# Editing a nanobody against a tetratricopeptide repeat protein

The target was a tetratricopeptide repeat protein from Megasphaera stantonii: MRPQNNLGYLYEMGKGVEKDEARAAALYEQAAFAGDGPAQNNLGQLYRDGRGVAQDLQQAAYWFALSAASGYTEGIKNYIHALEHGEGVRQDTQQAAYWHNMLHELEKP

The starting nanobody was: QVQLVESGGGLVQAGDSLRLSCAASGRTIRTADAGWFRQALGKEREFVAVINWSGDSTYYTDSVKGRFTISRDNAKNTVYLQMNSLKPEDTAVYYCARSPVTLTGALSLEILYLYWGQGTQVTVSS

Structure prediction before any mutation:
Amino acid sequence: MRPQNNLGYLYEMGKGVEKDEARAAALYEQAAFAGDGPAQNNLGQLYRDGRGVAQDLQQAAYWFALSAASGYTEGIKNYIHALEHGEGVRQDTQQAAYWHNMLHELEKP
Amino acid sequence: QVQLVESGGGLVQAGDSLRLSCAASGRTIRTADAGWFRQALGKEREFVAVINWSGDSTYYTDSVKGRFTISRDNAKNTVYLQMNSLKPEDTAVYYCARSPVTLTGALSLEILYLYWGQGTQVTVSS
Repeated sequence: MRPQNNLGYLYEMGKGVEKDEARAAALYEQAAFAGDGPAQNNLGQLYRDGRGVAQDLQQAAYWFALSAASGYTEGIKNYIHALEHGEGVRQDTQQAAYWHNMLHELEKP
Repeated sequence: QVQLVESGGGLVQAGDSLRLSCAASGRTIRTADAGWFRQALGKEREFVAVINWSGDSTYYTDSVKGRFTISRDNAKNTVYLQMNSLKPEDTAVYYCARSPVTLTGALSLEILYLYWGQGTQVTVSS
């Protein structure tokens, strides 16, 4: 849901509204369950950093993995980082290599 | 919270058929994609099959293609795996799994499946 993701960003940054990271997380969650890759990545970032929600690295890795599966480039990068450092998932350099190759393929001309 | 219960496992002969069922119960957010994974003794758990909510899109790992069929009955909140022409290498614990989100890629990635059953043993003797 692009509108809910966009509104979530305005609340996250305080653009035209009073900054409200908890409301941003709720809006991102609605779009994330609808399959929106950017929203899944944004929600993952809030869980990783403990902004608007209590920090939860397992939830962050989960939402990054869904964003990556949707083909969203920033989600792939964040999931790679989680795999390489064991943040919210068991460290898995072989799976990280798979996602590195996927990112390379998506960036081909 | 969603609870998944597999049934239908057992000991069968090579060439036999077996049908697994996975009933979902409990308070749930809508579950969209449903799949089956399996784990043979001493091996990592592997993807077998997935079906989307409407039942019109399915995907199978190569080793079961043409032999296994995944289906679902949303009125009973149940997902099935029909296993035909069973081989000894199909021997494993079979787990059902479900995602609350419709999956568009990377269907074999276990982390995408939030809900899991306890598993049911399938043993295929030669």

The site was a largely nonpolar surface on the target's helices, including Phe33, Tyr62, Ala65, Leu66, Ala69 and Trp99. The binder met it with its third binding loop, CDR3, where all edits lay unless noted. Numbering is sequential along each chain, not an antibody scheme.

Nothing was measured in a lab: every structure and outcome was computed. Each variant was made from the best design so far, called the template.

## Variant 1

The edit was threonine 104 to lysine. The threonine had only grazed target Ala69 and Ser70. Predicted binding improved, and this became the template.

Lys104 lay against target Gly35 and Ser70, and binder Val101 gained target Trp63. The longer side chain probably reached surface that threonine could not.

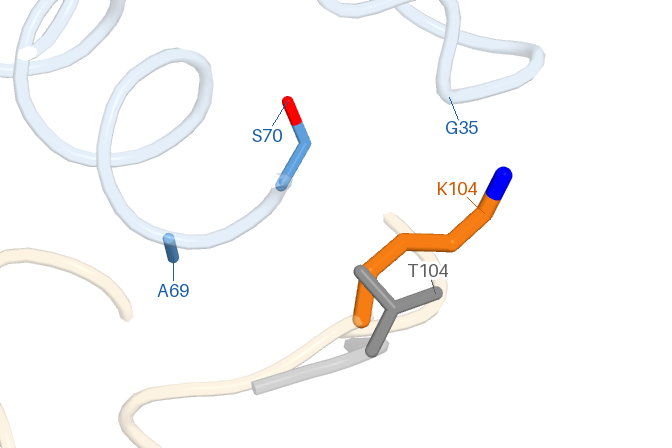
Threonine 104 (gray) to lysine (orange), with target Gly35, Ala69 and Ser70 in blue. In every panel, a dashed line is a polar contact in that particular model; some don't hold up in repeat predictions, and the text doesn't count them.

## Variant 2

Leucine 103 to valine was paired with leucine 114 to lysine. Leu103 had brushed target Leu66, while Leu114 had no steady partner. Predicted binding, given these edits, dropped sharply, and the template stayed.

The binder could not be placed with confidence, and the sparse old contacts did not explain why.

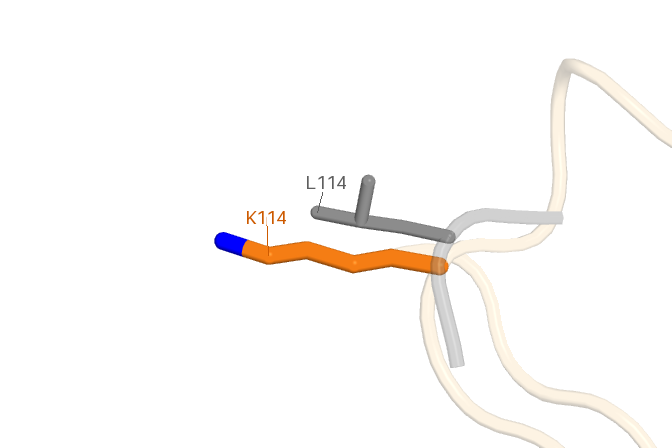
Leucine 114 to lysine, with no target residue close enough to draw.

## Variant 3

Lysine 104 to methionine came with isoleucine 111 to glutamine. Lys104 had touched target Gly35 and Ser70, and Ile111 target Ala61, Tyr62, Ala65 and Tyr79. The change hurt predicted binding badly and was dropped.

No reliable complex emerged. A polar amide may have suited Ile111's nonpolar surroundings poorly, though neither edit was tested alone.

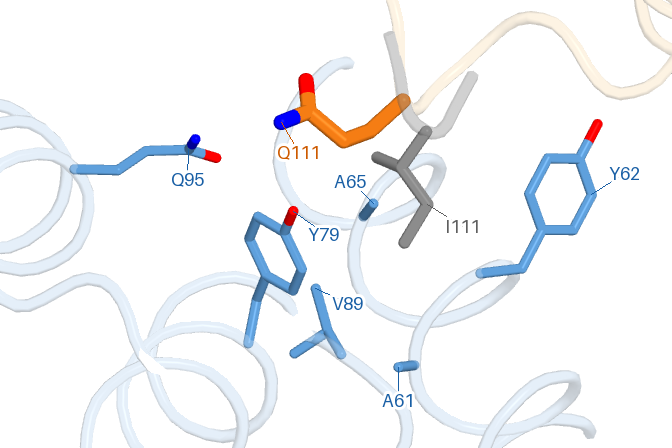
Isoleucine 111 to glutamine, near target Ala61, Tyr62, Ala65 and Tyr79.

## Variant 4

Leucine 103 to valine returned, with glycine 105 to tyrosine. The old residues had skimmed target Leu66 and Ala69, respectively. This variant was predicted to bind far better and became the template.

Val103 rested on target Ala69, and Tyr105 covered target Ala69, Ser70, Gly71 and Met102. The backbones of binder Lys104 and Tyr105 both hydrogen-bonded to that of target Ala69. Binder Val101 traded target Trp63 for Gly35. Replacing flexible glycine with a ring plausibly steadied the loop and buried more surface, but the credit belonged to the pair.

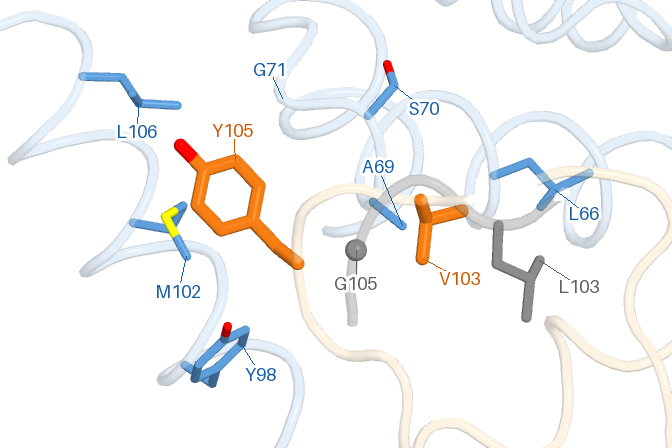
Glycine 105 to tyrosine and leucine 103 to valine, near target Leu66, Ala69, Ser70, Gly71 and Met102.

## Variant 5

The edits were alanine 106 to methionine and leucine 109 to histidine. Both old residues had touched target Trp99, and Leu109 also target Gln95. For this pair, modelled binding worsened greatly, and the template stayed.

Met106 reached target Gln95, Tyr98 and Trp99, while His109 hydrogen-bonded to target Gln95. However, binder Val101 lost target Phe33, and binder Tyr105 lost target Ser70. Accommodating the new side chains may have disturbed the rest of the loop.

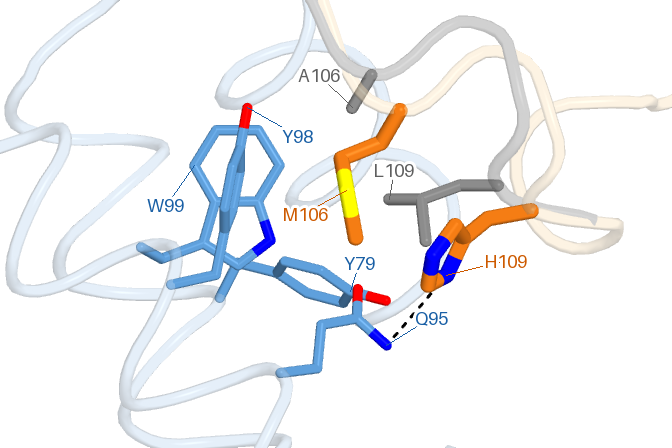
Leucine 109 to histidine and alanine 106 to methionine, near target Tyr79, Gln95, Tyr98 and Trp99.

## Variant 6

Leucine 112 to serine altered a residue seated on target Ala65, Leu66 and Ala69. Predicted binding, given this edit, fell steeply, so leucine stayed.

The binder's position became uncertain. Small, polar serine probably could not cover this hydrophobic patch.

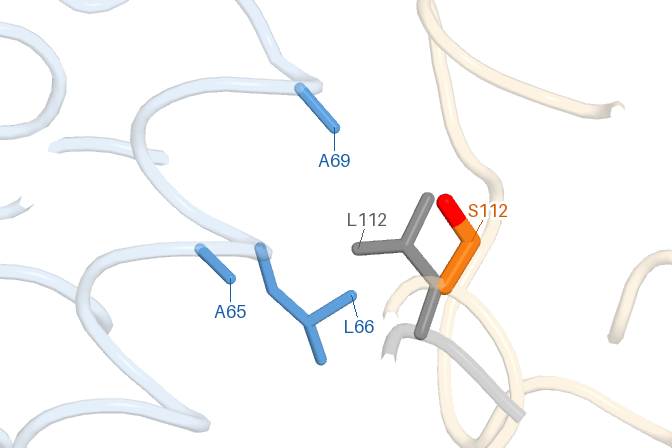
Leucine 112 to serine, beside target Ala65, Leu66 and Ala69.

## Variant 7

Arginine 30 to serine changed a residue in the first binding loop, CDR1, that had leaned on target Phe33. The edit hurt predicted binding severely and was discarded.

Ser30 found no lasting contact, and the binder shifted: its Pro100 and Val101 left target Phe33, while its Tyr59 met target Tyr98. Arginine's long side chain may have helped hold the binder over that phenylalanine.

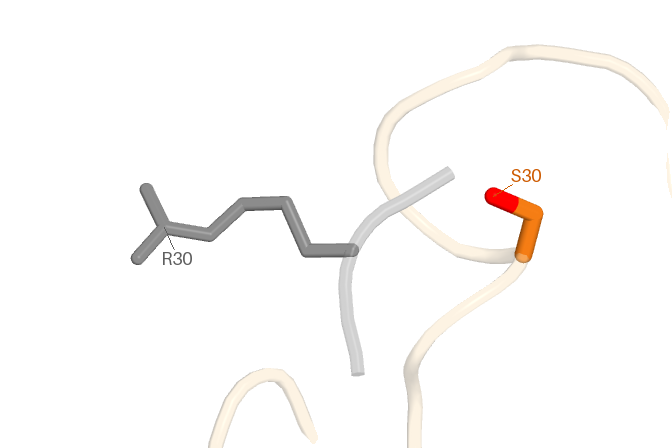
Arginine 30 to serine, with the old binder laid onto the new pose and no target residue close enough to draw.

## Variant 8

Valine 101 to leucine accompanied alanine 106 to tyrosine. Val101 had contacted target Phe33, Gly35 and Leu66, and Ala106 target Trp99. This variant was expected to bind far worse, and the template stayed.

No dependable arrangement was found. Both edits added bulk at existing contacts, so crowding at either was plausible.

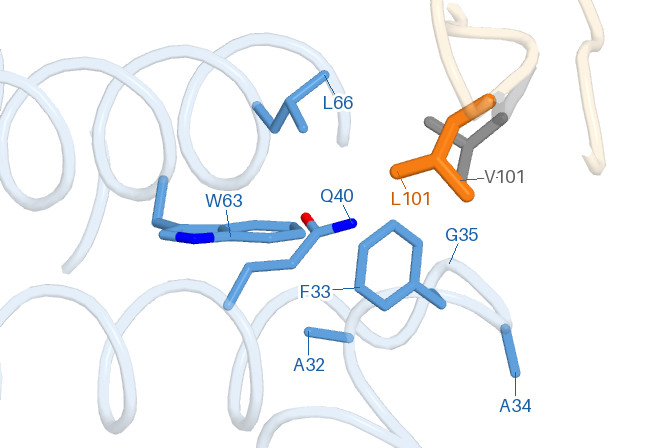
Valine 101 to leucine, near target Phe33, Gly35 and Leu66.

## Variant 9

The edit was tyrosine 105 to arginine. The tyrosine had covered target Ala69, Ser70, Gly71 and Met102. With arginine, computed binding worsened greatly, so tyrosine stayed.

Arg105 touched target Met102 and hydrogen-bonded to the backbone of target Ser70, but lost the backbone bond to target Ala69. A flat ring probably fitted this surface better than a flexible, charged chain.

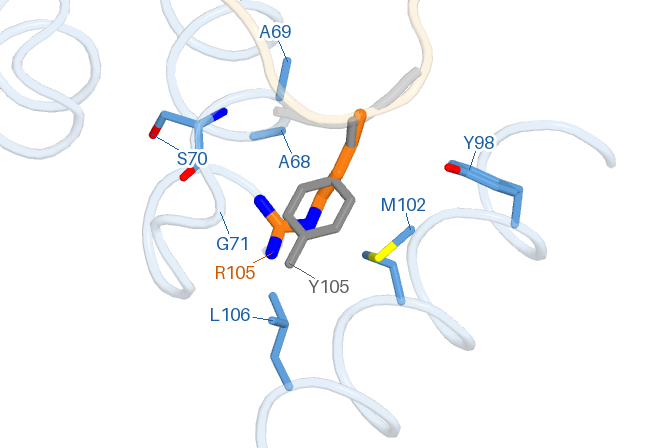
Tyrosine 105 to arginine, near target Ala69, Ser70, Gly71 and Met102.

## Variant 10

Serine 99 to threonine was combined with leucine 114 to lysine. Ser99 had grazed target Leu66, and Leu114 by now rested on target Tyr62. Predicted binding, given these edits, rose, making this the template.

Thr99 had no steady contact, while Lys114 lay against target Phe33 and Tyr62. Binder Pro100 gained target Leu66, and binder Leu109 lost target Trp99. Lysine's long, positively charged chain can suit aromatic rings, although threonine may have helped by shaping the loop. Both edits of variant 2 had now appeared in improvements, suggesting that context mattered.

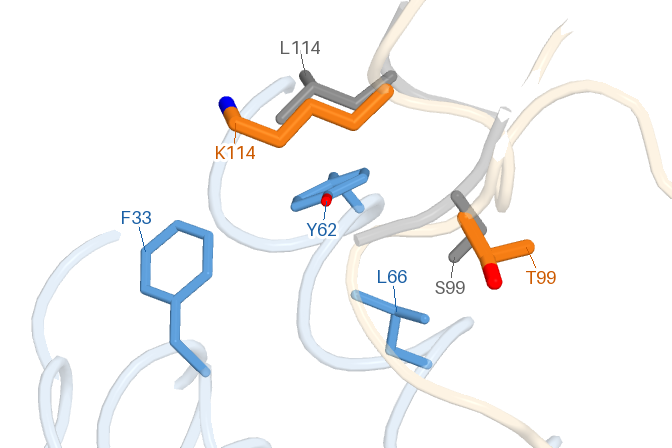
Leucine 114 to lysine and serine 99 to threonine, near target Phe33, Tyr62 and Leu66.

## Variant 11

Leucine 109 to methionine came with isoleucine 111 to leucine. Leu109 had touched target Tyr79 and Gln95, and Ile111 target Tyr62 and Ala65. The change hurt modelled binding badly and was dropped.

The binder moved, putting Met109 on target Tyr62 and Ala65 and leaving Leu111 scarcely in contact. Its Pro100 and Val101 lost target Phe33. Both edits stayed hydrophobic, so shape probably mattered too.

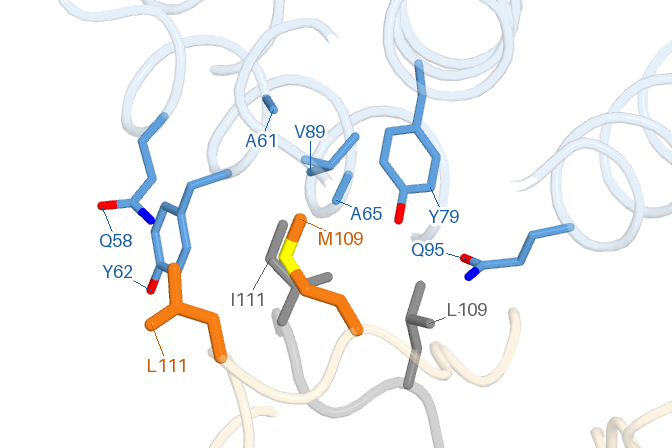
Leucine 109 to methionine and isoleucine 111 to leucine, near target Tyr62, Ala65, Tyr79 and Gln95.

## Variant 12

The edits were proline 100 to leucine and tyrosine 105 to phenylalanine. Pro100 had sat on target Phe33 and Leu66, and Tyr105 on target Ala69 through Gly71 and Met102. This variant was predicted to bind far worse, and the template stayed.

In a shifted pose, Leu100 had no stable partner, whereas Phe105 kept the backbone bond to target Ala69. That suggested the loss of rigid proline as a cause, without excluding the missing tyrosine hydroxyl.

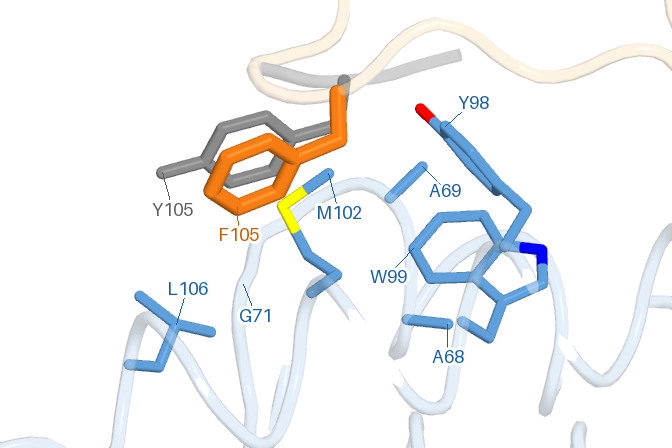
Tyrosine 105 to phenylalanine, near target Ala69, Gly71, Trp99, Met102 and Leu106.

## Variant 13

Leucine 112 to asparagine was paired with tyrosine 115 to arginine. Leu112 had covered target Ala65, Leu66 and Ala69, while Tyr115 had brushed target Phe33. For this pair, predicted binding worsened greatly, and neither edit was kept.

The binder had no convincing placement. As with serine, a polar residue at 112 probably suited the patch poorly, though Arg115 may have contributed.

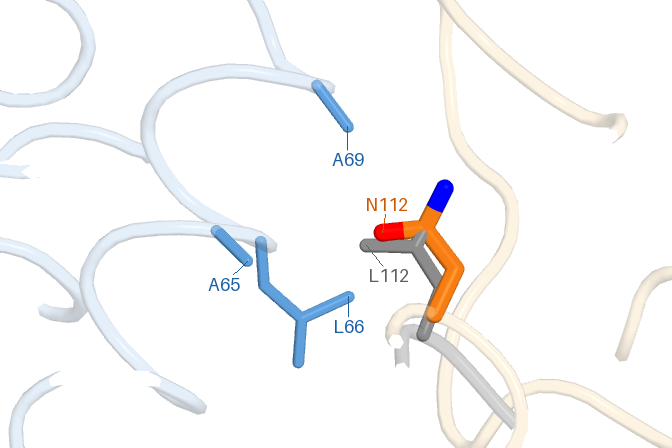
Leucine 112 to asparagine, beside target Ala65, Leu66 and Ala69.

## Variant 14

Leucine 109 to asparagine accompanied isoleucine 111 to leucine. Leu109 had met target Tyr79 and Gln95, and Ile111 target Tyr62 and Ala65. Computed binding, given these edits, dropped, and the template stayed.

Asn109 hydrogen-bonded to target Tyr79 and Gln95, and Leu111 kept isoleucine's partners while adding target Tyr79. These contacts did not explain the loss, though new hydrogen bonds do not always repay the cost of removing polar groups from water.

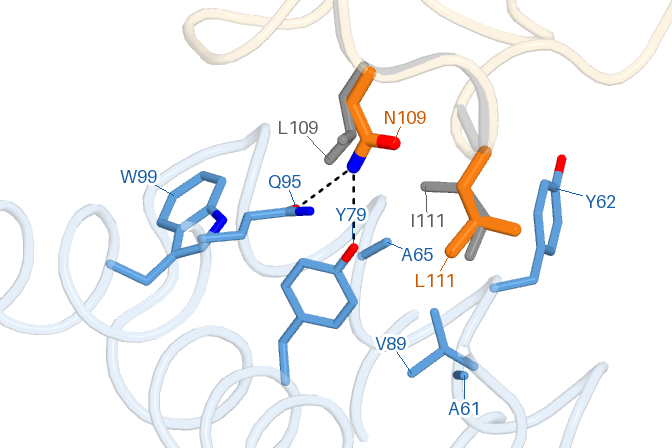
Isoleucine 111 to leucine and leucine 109 to asparagine, near target Tyr62, Ala65, Tyr79 and Gln95.

## Variant 15

Leucine 112 to phenylalanine enlarged the residue facing target Ala65, Leu66 and Ala69. The edit hurt predicted binding severely and was discarded.

Phe112 touched the same residues, so the contacts gave no explanation. A rigid ring may have fitted less snugly than branched leucine.

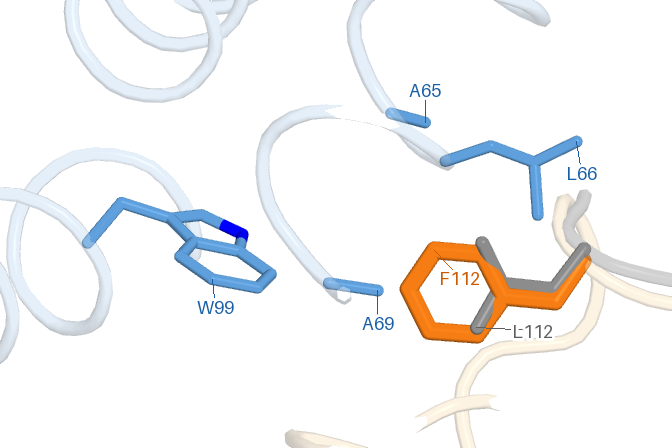
Leucine 112 to phenylalanine, near target Ala65, Leu66, Ala69 and Trp99.

## Variant 16

Valine 103 to tyrosine came with tyrosine 115 to leucine. Val103 had rested on target Ala69, and Tyr115 had skimmed target Phe33. This variant was expected to bind far worse, and the template stayed.

Tyr103 reached target Leu66 and Ala69, Leu115 made no steady contact, and the binder shifted, pulling its Pro100 and Val101 off target Phe33. Extra bulk at 103 or the lost ring at 115 could have been responsible.

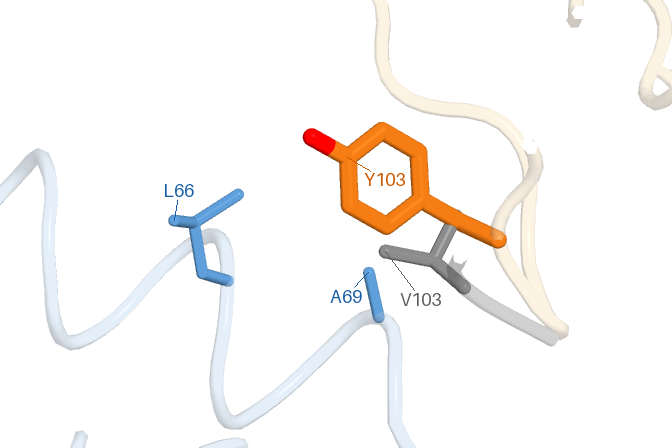
Valine 103 to tyrosine, beside target Leu66 and Ala69.

## Variant 17

Leucine 112 to serine was repeated on the newer template, where leucine still covered target Ala65, Leu66 and Ala69. Modelled binding again worsened greatly, so leucine stayed.

Ser112 touched only target Tyr62, and the displaced binder's Pro100 and Val101 left target Phe33. Leucine apparently helped position the whole loop.

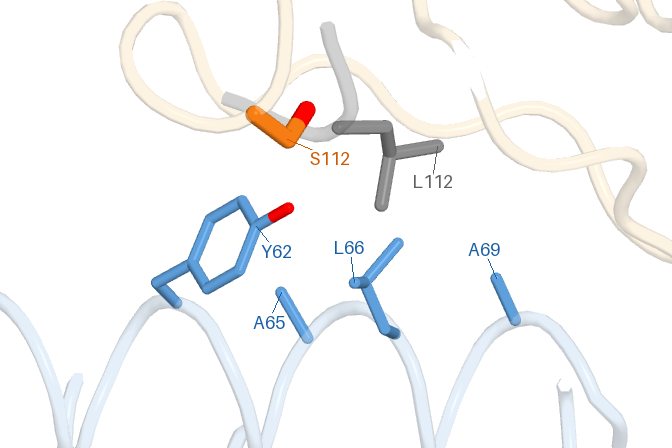
Leucine 112 to serine, near target Tyr62, Ala65, Leu66 and Ala69.

## Variant 18

The edits were proline 100 to tyrosine and valine 103 to threonine. Pro100 had contacted target Phe33 and Leu66, and Val103 target Ala69. Predicted binding, given this pair, fell steeply, and the template stayed.

Thr103 kept target Ala69, but Tyr100 found no lasting partner and the binder shifted. As in variant 12, losing proline was a plausible but unisolated cause.

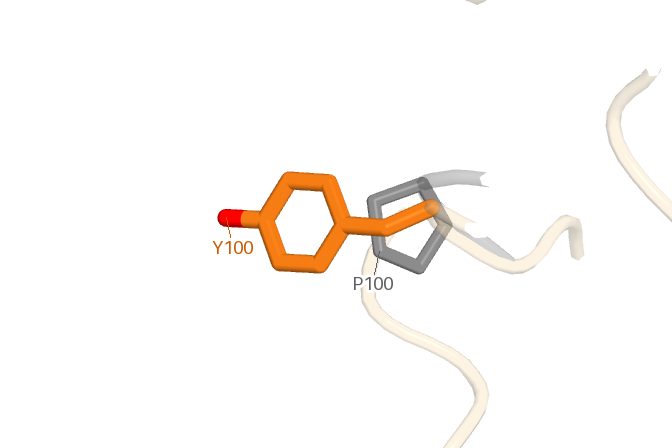
Proline 100 to tyrosine, with the old binder laid onto the new pose and no target residue close enough to draw.

## The best design

Variant 10 was the best, with a confidently modelled interface and far better predicted binding than the start. It carried serine 99 to threonine, leucine 103 to valine, threonine 104 to lysine, glycine 105 to tyrosine and leucine 114 to lysine.

Its sequence was: QVQLVESGGGLVQAGDSLRLSCAASGRTIRTADAGWFRQALGKEREFVAVINWSGDSTYYTDSVKGRFTISRDNAKNTVYLQMNSLKPEDTAVYYCARTPVTVKYALSLEILYKYWGQGTQVTVSS

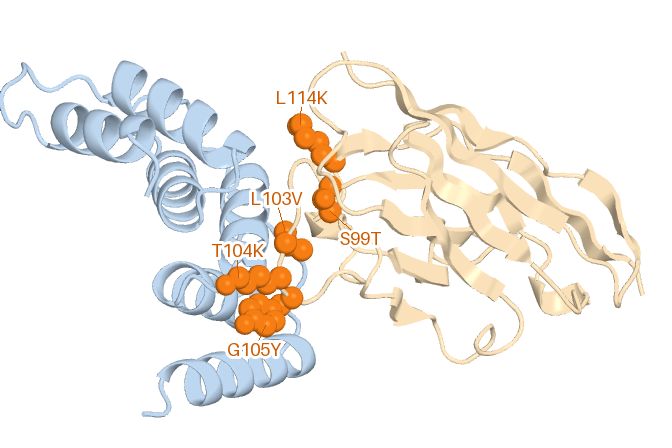
The final complex, with the target pale blue, the binder pale orange and side chains that differ from the start as orange spheres.

## What this target wanted

The predictions favored closely fitted nonpolar side chains along the target helix bearing Tyr62, Ala65, Leu66 and Ala69. Binder Leu112 was the clearest case, outperforming both serine and phenylalanine, with Ile111 and Val103 on the same surface. Nearby, they favored binder Lys104 and aromatic Tyr105, both backbone-bonded to target Ala69. Small Ala106 met target Trp99, and nonpolar Leu109 met target Tyr79 and Gln95.

Around target Phe33, they favored the binder's rigid Pro100, compact Val101 and long, positively charged Arg30 and Lys114. Binder framework Glu44 also formed a salt bridge with target Arg90, though no edit tested it.

The predictions argued against polar residues at binder positions 109, 111 and 112, added bulk at 101, 106 and 112, and replacing Pro100, although only position 112 among these was edited alone. Above all, they disfavored shifts that pulled CDR3 off target Phe33, even when new contacts formed elsewhere.